Designing a minibinder for a PTS EIIB domain

Target, a PTS EIIB type-3 domain-containing protein from Microbacteriaceae: MTTVALVCVAGVSGTFLARRMRESDPSLTVTVSSVTDLASAVRGADVILVAPQLATELPMIERQAGGLPVVVLPANAYGPGGSESAVHAVHDLVARGPLAYRETTSLTESKE

Starting binder, 74 residues: NMLNRLKKELKELIKLTKKRYEKLGGEDEKIEFDIIQLEQIHMALESSEDEEDIEIVEKLIKFARKILKILMKQ

The two are predicted to dock like this:
Amino acid sequence: MTTVALVCVAGVSGTFLARRMRESDPSLTVTVSSVTDLASAVRGADVILVAPQLATELPMIERQAGGLPVVVLPANAYGPGGSESAVHAVHDLVARGPLAYRETTSLTESKE
Amino acid sequence: NMLNRLKKELKELIKLTKKRYEKLGGEDEKIEFDIIQLEQIHMALESSEDEEDIEIVEKLIKFARKILKILMKQ
Repeated sequence: MTTVALVCVAGVSGTFLARRMRESDPSLTVTVSSVTDLASAVRGADVILVAPQLATELPMIERQAGGLPVVVLPANAYGPGGSESAVHAVHDLVARGPLAYRETTSLTESKE
Repeated sequence: NMLNRLKKELKELIKLTKKRYEKLGGEDEKIEFDIIQLEQIHMALESSEDEEDIEIVEKLIKFARKILKILMKQ
């Protein structure tokens, strides 16, 4: 089970997208937070999805995410098909992110 | 029905808000993004007949009114 934290400026648009994402993939846990609640949002999350208007805040969001995968959603994320694209992005990050992160750490710590 | 009436109300509010924004010169990136976001969600809801969407449309109407109120003060 993958926990997705959707970080946005206004809660109503994030709530809409989160509902559509859960409909597309019921196995996801999707939480919605504002940037002011970022510390709470990253706790327990596996992936951070960032609303496109927060792209300029990405460095700060990545710092607080502490190594969790962070992706900025495209500008059309709230339109037709946007939820399916968001779910696809989550699946891609899960398939790649833990392995890539662990491989780097393992290569540094245990490579012979 | 109520969902269709609310969607029409939302559409008109978006139109008015966008018109006011453009009249003022259209130089607020945060408001511009909010208007685009409203347009996208309205398009995504256009074919919906799910009564669960009534609550979301009502919240979007309130959001659009808030933006319009801000713009009217400028």

The binder meets the target with its second and third helices. Helix 2 lies against target S13, F16, P52, Q53 and the stretch from A75 to P80, while helix 3 covers target A10, V12, F16 and R19. All structures and binding outcomes here are computed, and none comes from an experiment. Each variant mutates the parent, meaning the best binder so far.

1. Is predicted binding to the target lower or higher after I56L? Prediction: Lower. Binder I56, in helix 3, rests against target F16 and R19, and the leucine variant has no reliable pose. The two side chains are equal in size and similarly hydrophobic, so the position of the branch may matter.

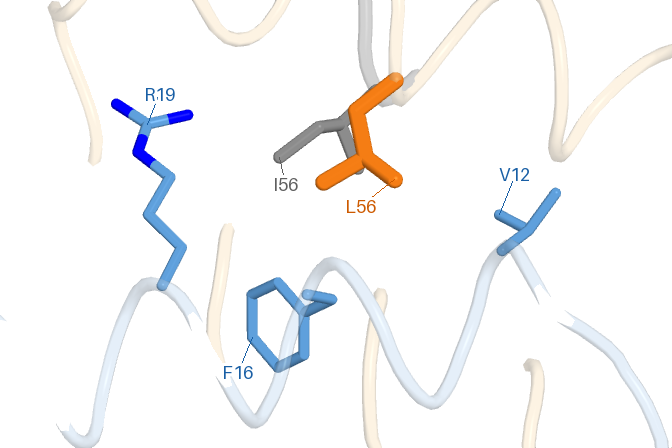
I56L beside target V12, F16 and R19, with the old side chain gray, the new one orange and target residues blue. In every panel, a dashed line is a polar contact in that particular model; the discussion ignores those that don't recur across predictions.

2. Judge the D53S variant: does predicted binding drop? Prediction: Yes, it drops. Binder D53, in helix 3, forms a salt bridge with target R19. With serine, the complex cannot be modelled confidently. This short, neutral side chain probably gives up the charge pairing while offering little in exchange.

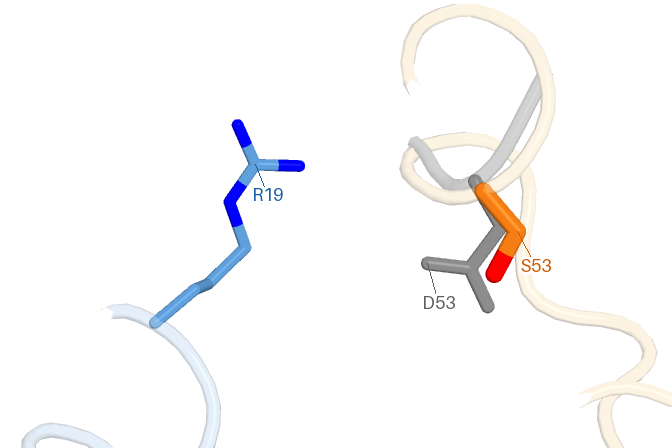
D53S beside target R19.

3. Does F63L represent an improvement in predicted binding? Prediction: No, a regression. Binder F63, further along helix 3, covers target A10 and V12. The variant's placement is uncertain, but leucine may lack the reach and breadth to cover these small hydrophobic residues as a ring does.

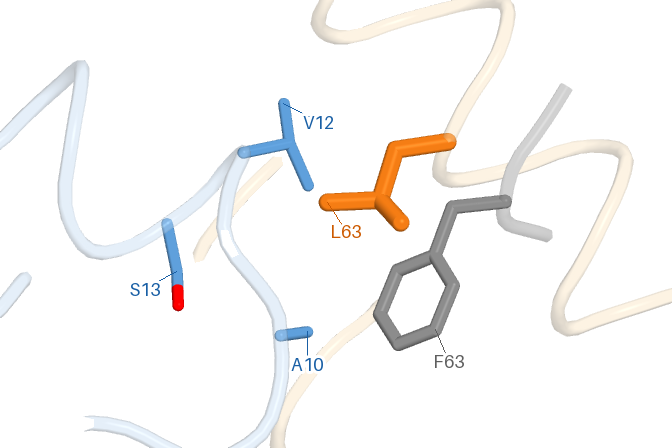
F63L overlaid on the parent's pose, with target A10, V12 and S13.

4. Would D53Y leave the binder binding any differently from the parent? Prediction: Yes, far more strongly. In place of aspartate's salt bridge to target R19, tyrosine lies against target F16, R19, R20 and E23 and hydrogen bonds to E23. The backbone of binder A44 gains a hydrogen bond to target R20, while binder Q40 loses one to the backbone of target Y78. A broad ring with a polar tip seems to more than repay the lost charge, which serine could not. D53Y is carried forward.

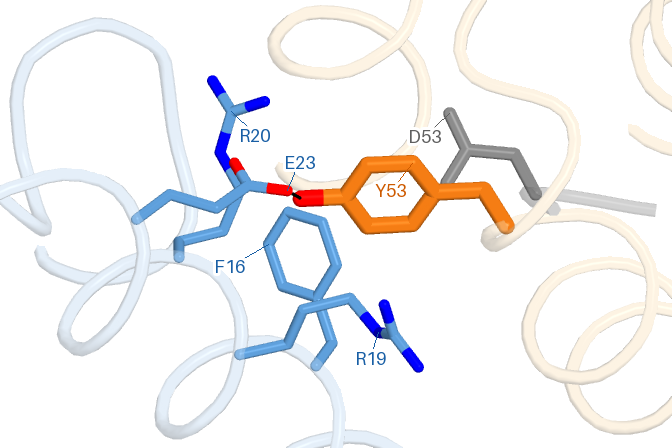
D53Y among target F16, R19, R20 and E23.

5. Is predicted binding lower or higher after A44L? Prediction: Much lower. Binder A44, in helix 2, nestles against target F16, G79 and P80, with its backbone bonded to R20. No dependable pose emerges with leucine. The helix probably comes so close here that a larger side chain pushes it away.

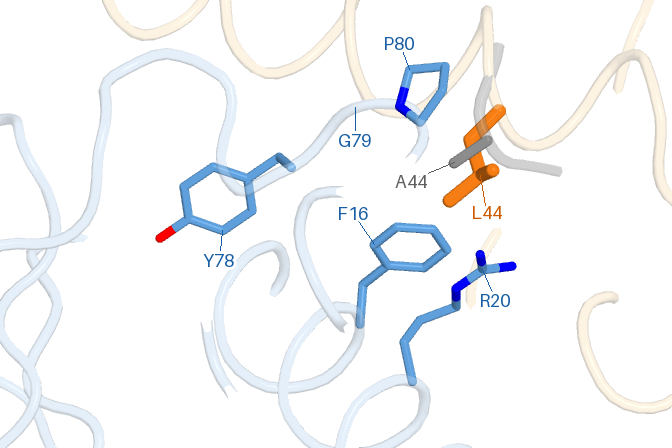
A44L among target F16, R20, Y78, G79 and P80.

6. Judge Q40K: does predicted binding drop? Prediction: Yes, sharply. Binder Q40, in helix 2, lies along target N76, Y78 and G79. The lysine variant cannot be placed with confidence. A neutral amide can both donate and accept hydrogen bonds, and may suit this uncharged stretch better than a positive charge that prefers water.

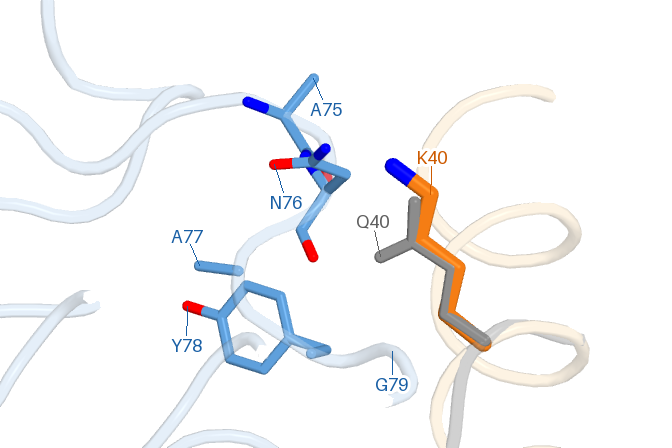
Q40K overlaid on the parent's pose, with target A75, N76, Y78 and G79.

7. Does E52R improve predicted binding? Prediction: No, it is a large regression. In this parent, binder E52 of helix 3 forms a salt bridge with target R19. Arginine leaves the pose unresolved, plausibly because it turns an attraction into a repulsion between positive charges.

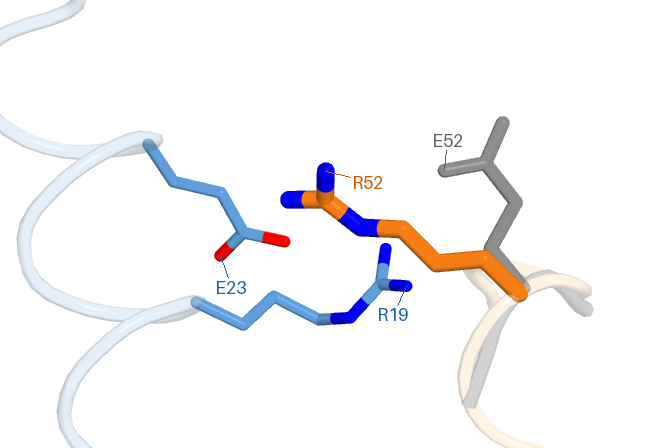
E52R overlaid on the parent's pose, with target R19 and E23.

8. Would F33D change how well the binder is expected to bind? Prediction: No, essentially not. Binder F33, in helix 2, touches target Q53, and aspartate does too. Binder Q40 also regains its hydrogen bond to the backbone of target Y78. The ring appears dispensable beside this polar neighbor, but with no net gain the parent keeps F33.

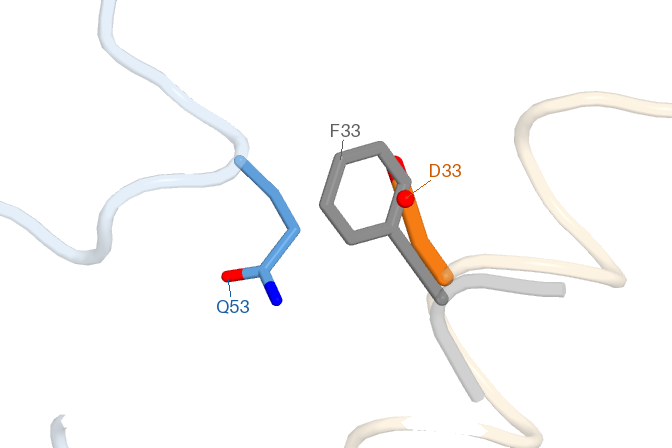
F33D beside target Q53.

9. Is predicted binding lower or higher after K59W? Prediction: Much lower. Binder K59, in helix 3, leans on target V12, and tryptophan yields no trustworthy pose. Lysine can offer its carbon chain to valine while keeping its charge in water, whereas a rigid double ring may not fit.

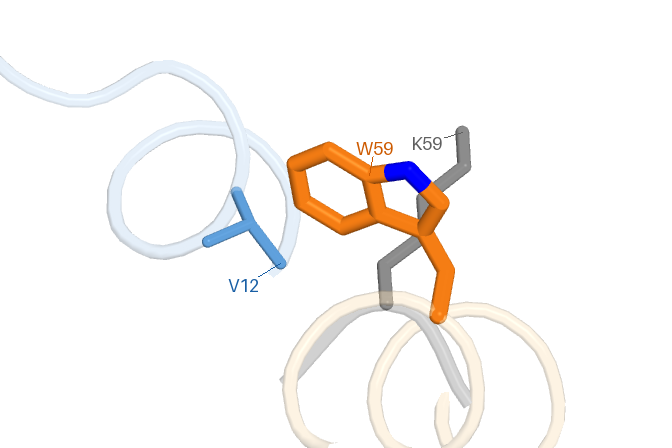
K59W overlaid on the parent's pose, with target V12.

10. Judge L45I: does predicted binding drop? Prediction: Yes, it drops. Leucine and isoleucine at this helix 2 position both touch target F16, and binder Y53 even gains a hydrogen bond to target R20. The contacts do not explain the decline.

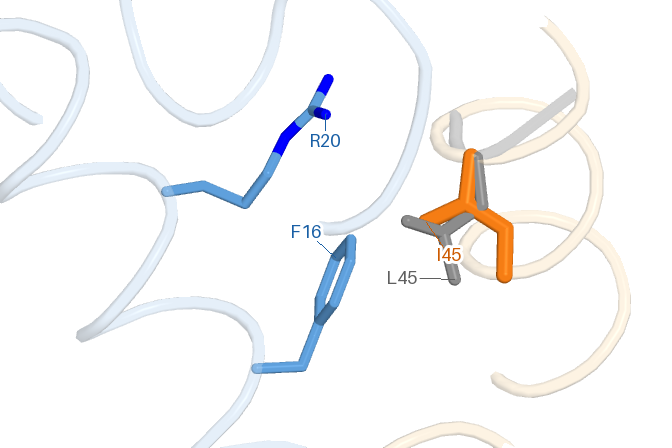
L45I beside target F16 and R20.

11. Does I41W represent an improvement in predicted binding? Prediction: No, a large regression. Binder I41, in helix 2, fits among target S13, F16 and Y78 at the heart of the interface. The tryptophan variant finds no convincing pose, which suggests that this space is too confined for it.

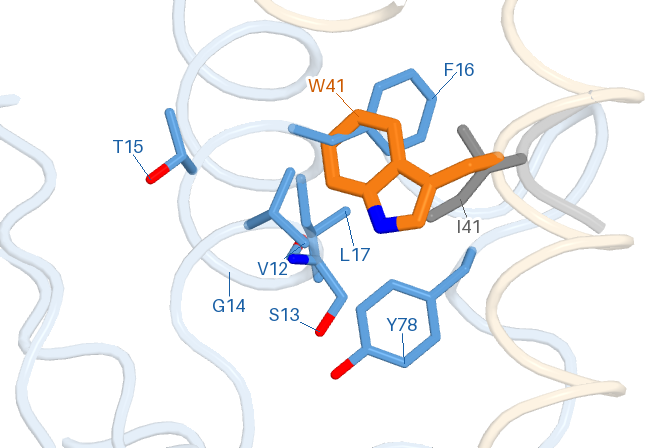
I41W overlaid on the parent's pose, with target residues including S13, F16 and Y78.

12. Would I41T bind any differently from the parent? Prediction: Yes, far more weakly. Threonine branches like isoleucine but is shorter and carries a hydroxyl. Its pose is also uncertain, though it probably cannot supply isoleucine's hydrophobic contact with target F16 and Y78. Together with I41W, this points to a need for both the right size and a nonpolar surface.

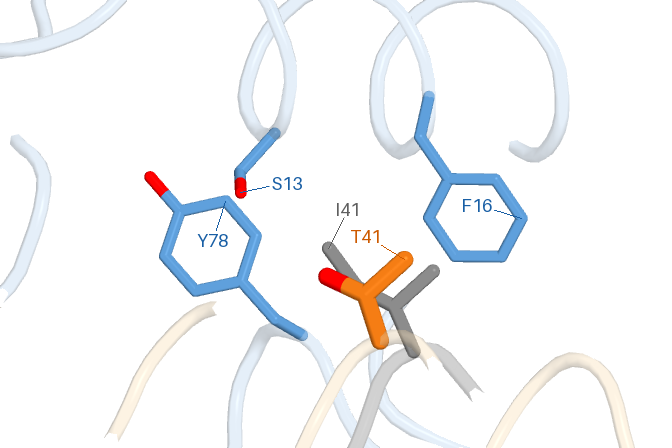
I41T among target S13, F16 and Y78.

13. Is predicted binding lower or higher after S48I? Prediction: Higher. Binder S48, in the loop between helices 2 and 3, has no lasting contact with the target. Isoleucine reaches target F16 and R20, probably extending the hydrophobic cover over the ring and the arginine's carbon chain. Binder Q40 recovers its hydrogen bond to the backbone of target Y78, while binder A44 loses its bond to R20. S48I joins D53Y in the parent.

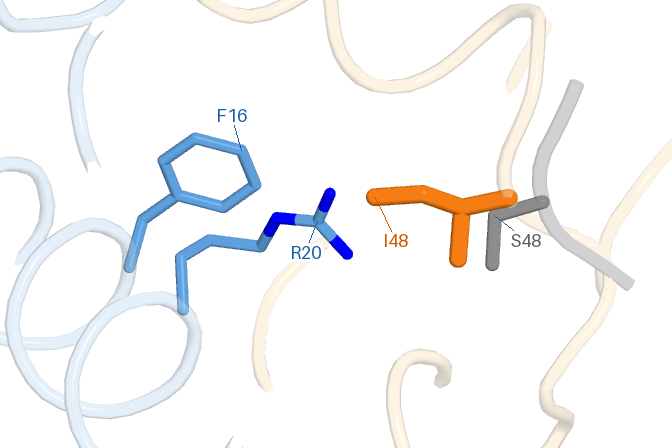
S48I beside target F16 and R20.

14. Judge Q37I: does predicted binding drop? Prediction: No, it climbs. Binder Q37, in helix 2, hydrogen bonds to target S13 and touches Y78. Isoleucine keeps the Y78 contact and trades S13 for target P52 and A75. Binder D34 gains a hydrogen bond to target Q53, while binder Q40 loses its bonds to the backbone of A75 and Y78. The added nonpolar packing may outweigh the net loss of hydrogen bonds. Q37I is carried forward.

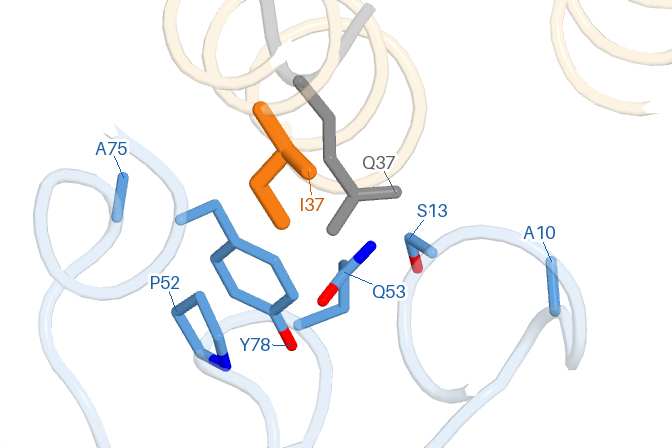
Q37I among target S13, P52, A75 and Y78.

15. Does M43N improve predicted binding? Prediction: No, it is a regression. Binder M43, in helix 2, rests on target P80, as does asparagine. Binder Q40 regains both hydrogen bonds to the target backbone, but binder I37 loses target P52 and A75, and binder D34 loses its bond to Q53. The shorter, polar side chain may suit proline less well and let the helix shift.

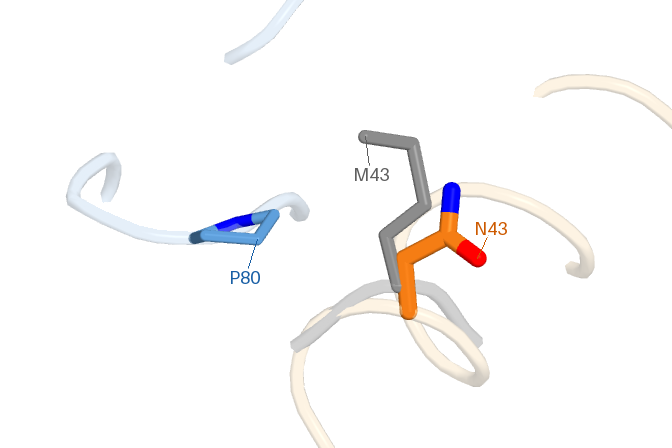
M43N beside target P80.

16. Would I41S bind any differently from the parent? Prediction: Yes, far more weakly. Of isoleucine's three target partners, S13, F16 and Y78, serine keeps only F16. Binder I48 also loses target R20, and binder I36 takes over target A75 from I37. Binder D50 moves away from the like charge of target E23, but that relief does not rescue the variant. As with threonine, a small polar residue seems to leave the center underfilled.

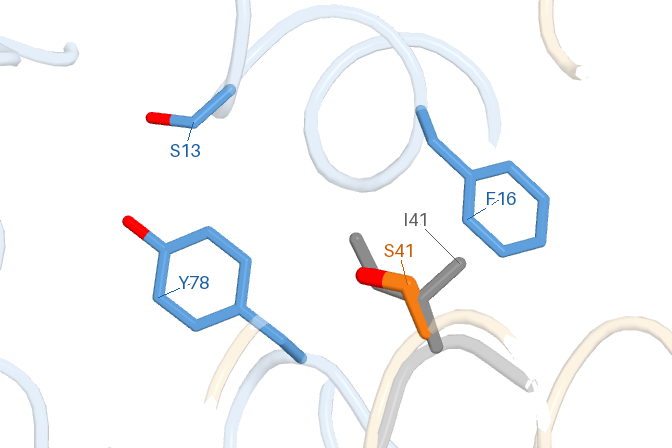
I41S among target S13, F16 and Y78.

The best design combines Q37I/S48I/D53Y. It has a confidently modelled interface and is predicted to bind far better than the starting binder.

Final binder: NMLNRLKKELKELIKLTKKRYEKLGGEDEKIEFDIIILEQIHMALESIEDEEYIEIVEKLIKFARKILKILMKQ

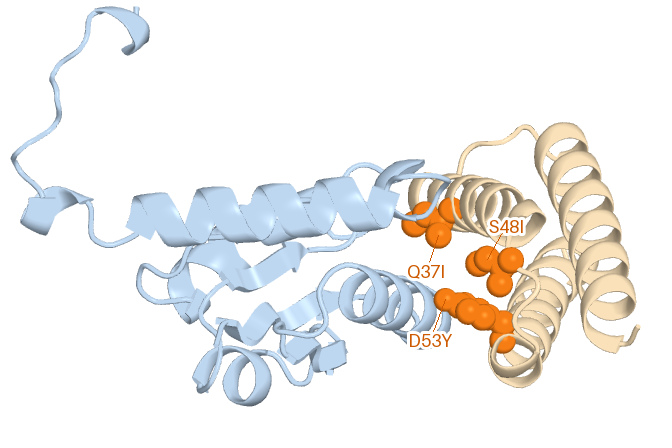
The final complex, with the target pale blue, the binder pale orange and the side chains that differ from the start as orange spheres.

What does this target want from a binder? The predictions favor close hydrophobic cover around target F16, supplied by binder I41, A44, L45, I48 and I56. Position 41 does best with a midsized nonpolar side chain and position 44 with a small one. Tyrosine at 53 brings the largest gain, spanning target F16, R19 and R20 and hydrogen bonding to E23, with a negative charge at 52 to meet R19.

Along the rest of helix 2, they favor isoleucine at 37 against target P52, A75 and Y78, neutral glutamine at 40, and methionine at 43 over target P80. Position 33 accepts either phenylalanine or aspartate. Near target A10 and V12, they favor keeping flexible K59 and aromatic F63.

The predictions argue against added bulk at 41, 44 or 59, small polar residues at 41, 43 or 53, and positive charge at 40 or 52. Even exchanging leucine and isoleucine at 45 or 56 lowers predicted binding, so shape appears to count alongside hydrophobicity.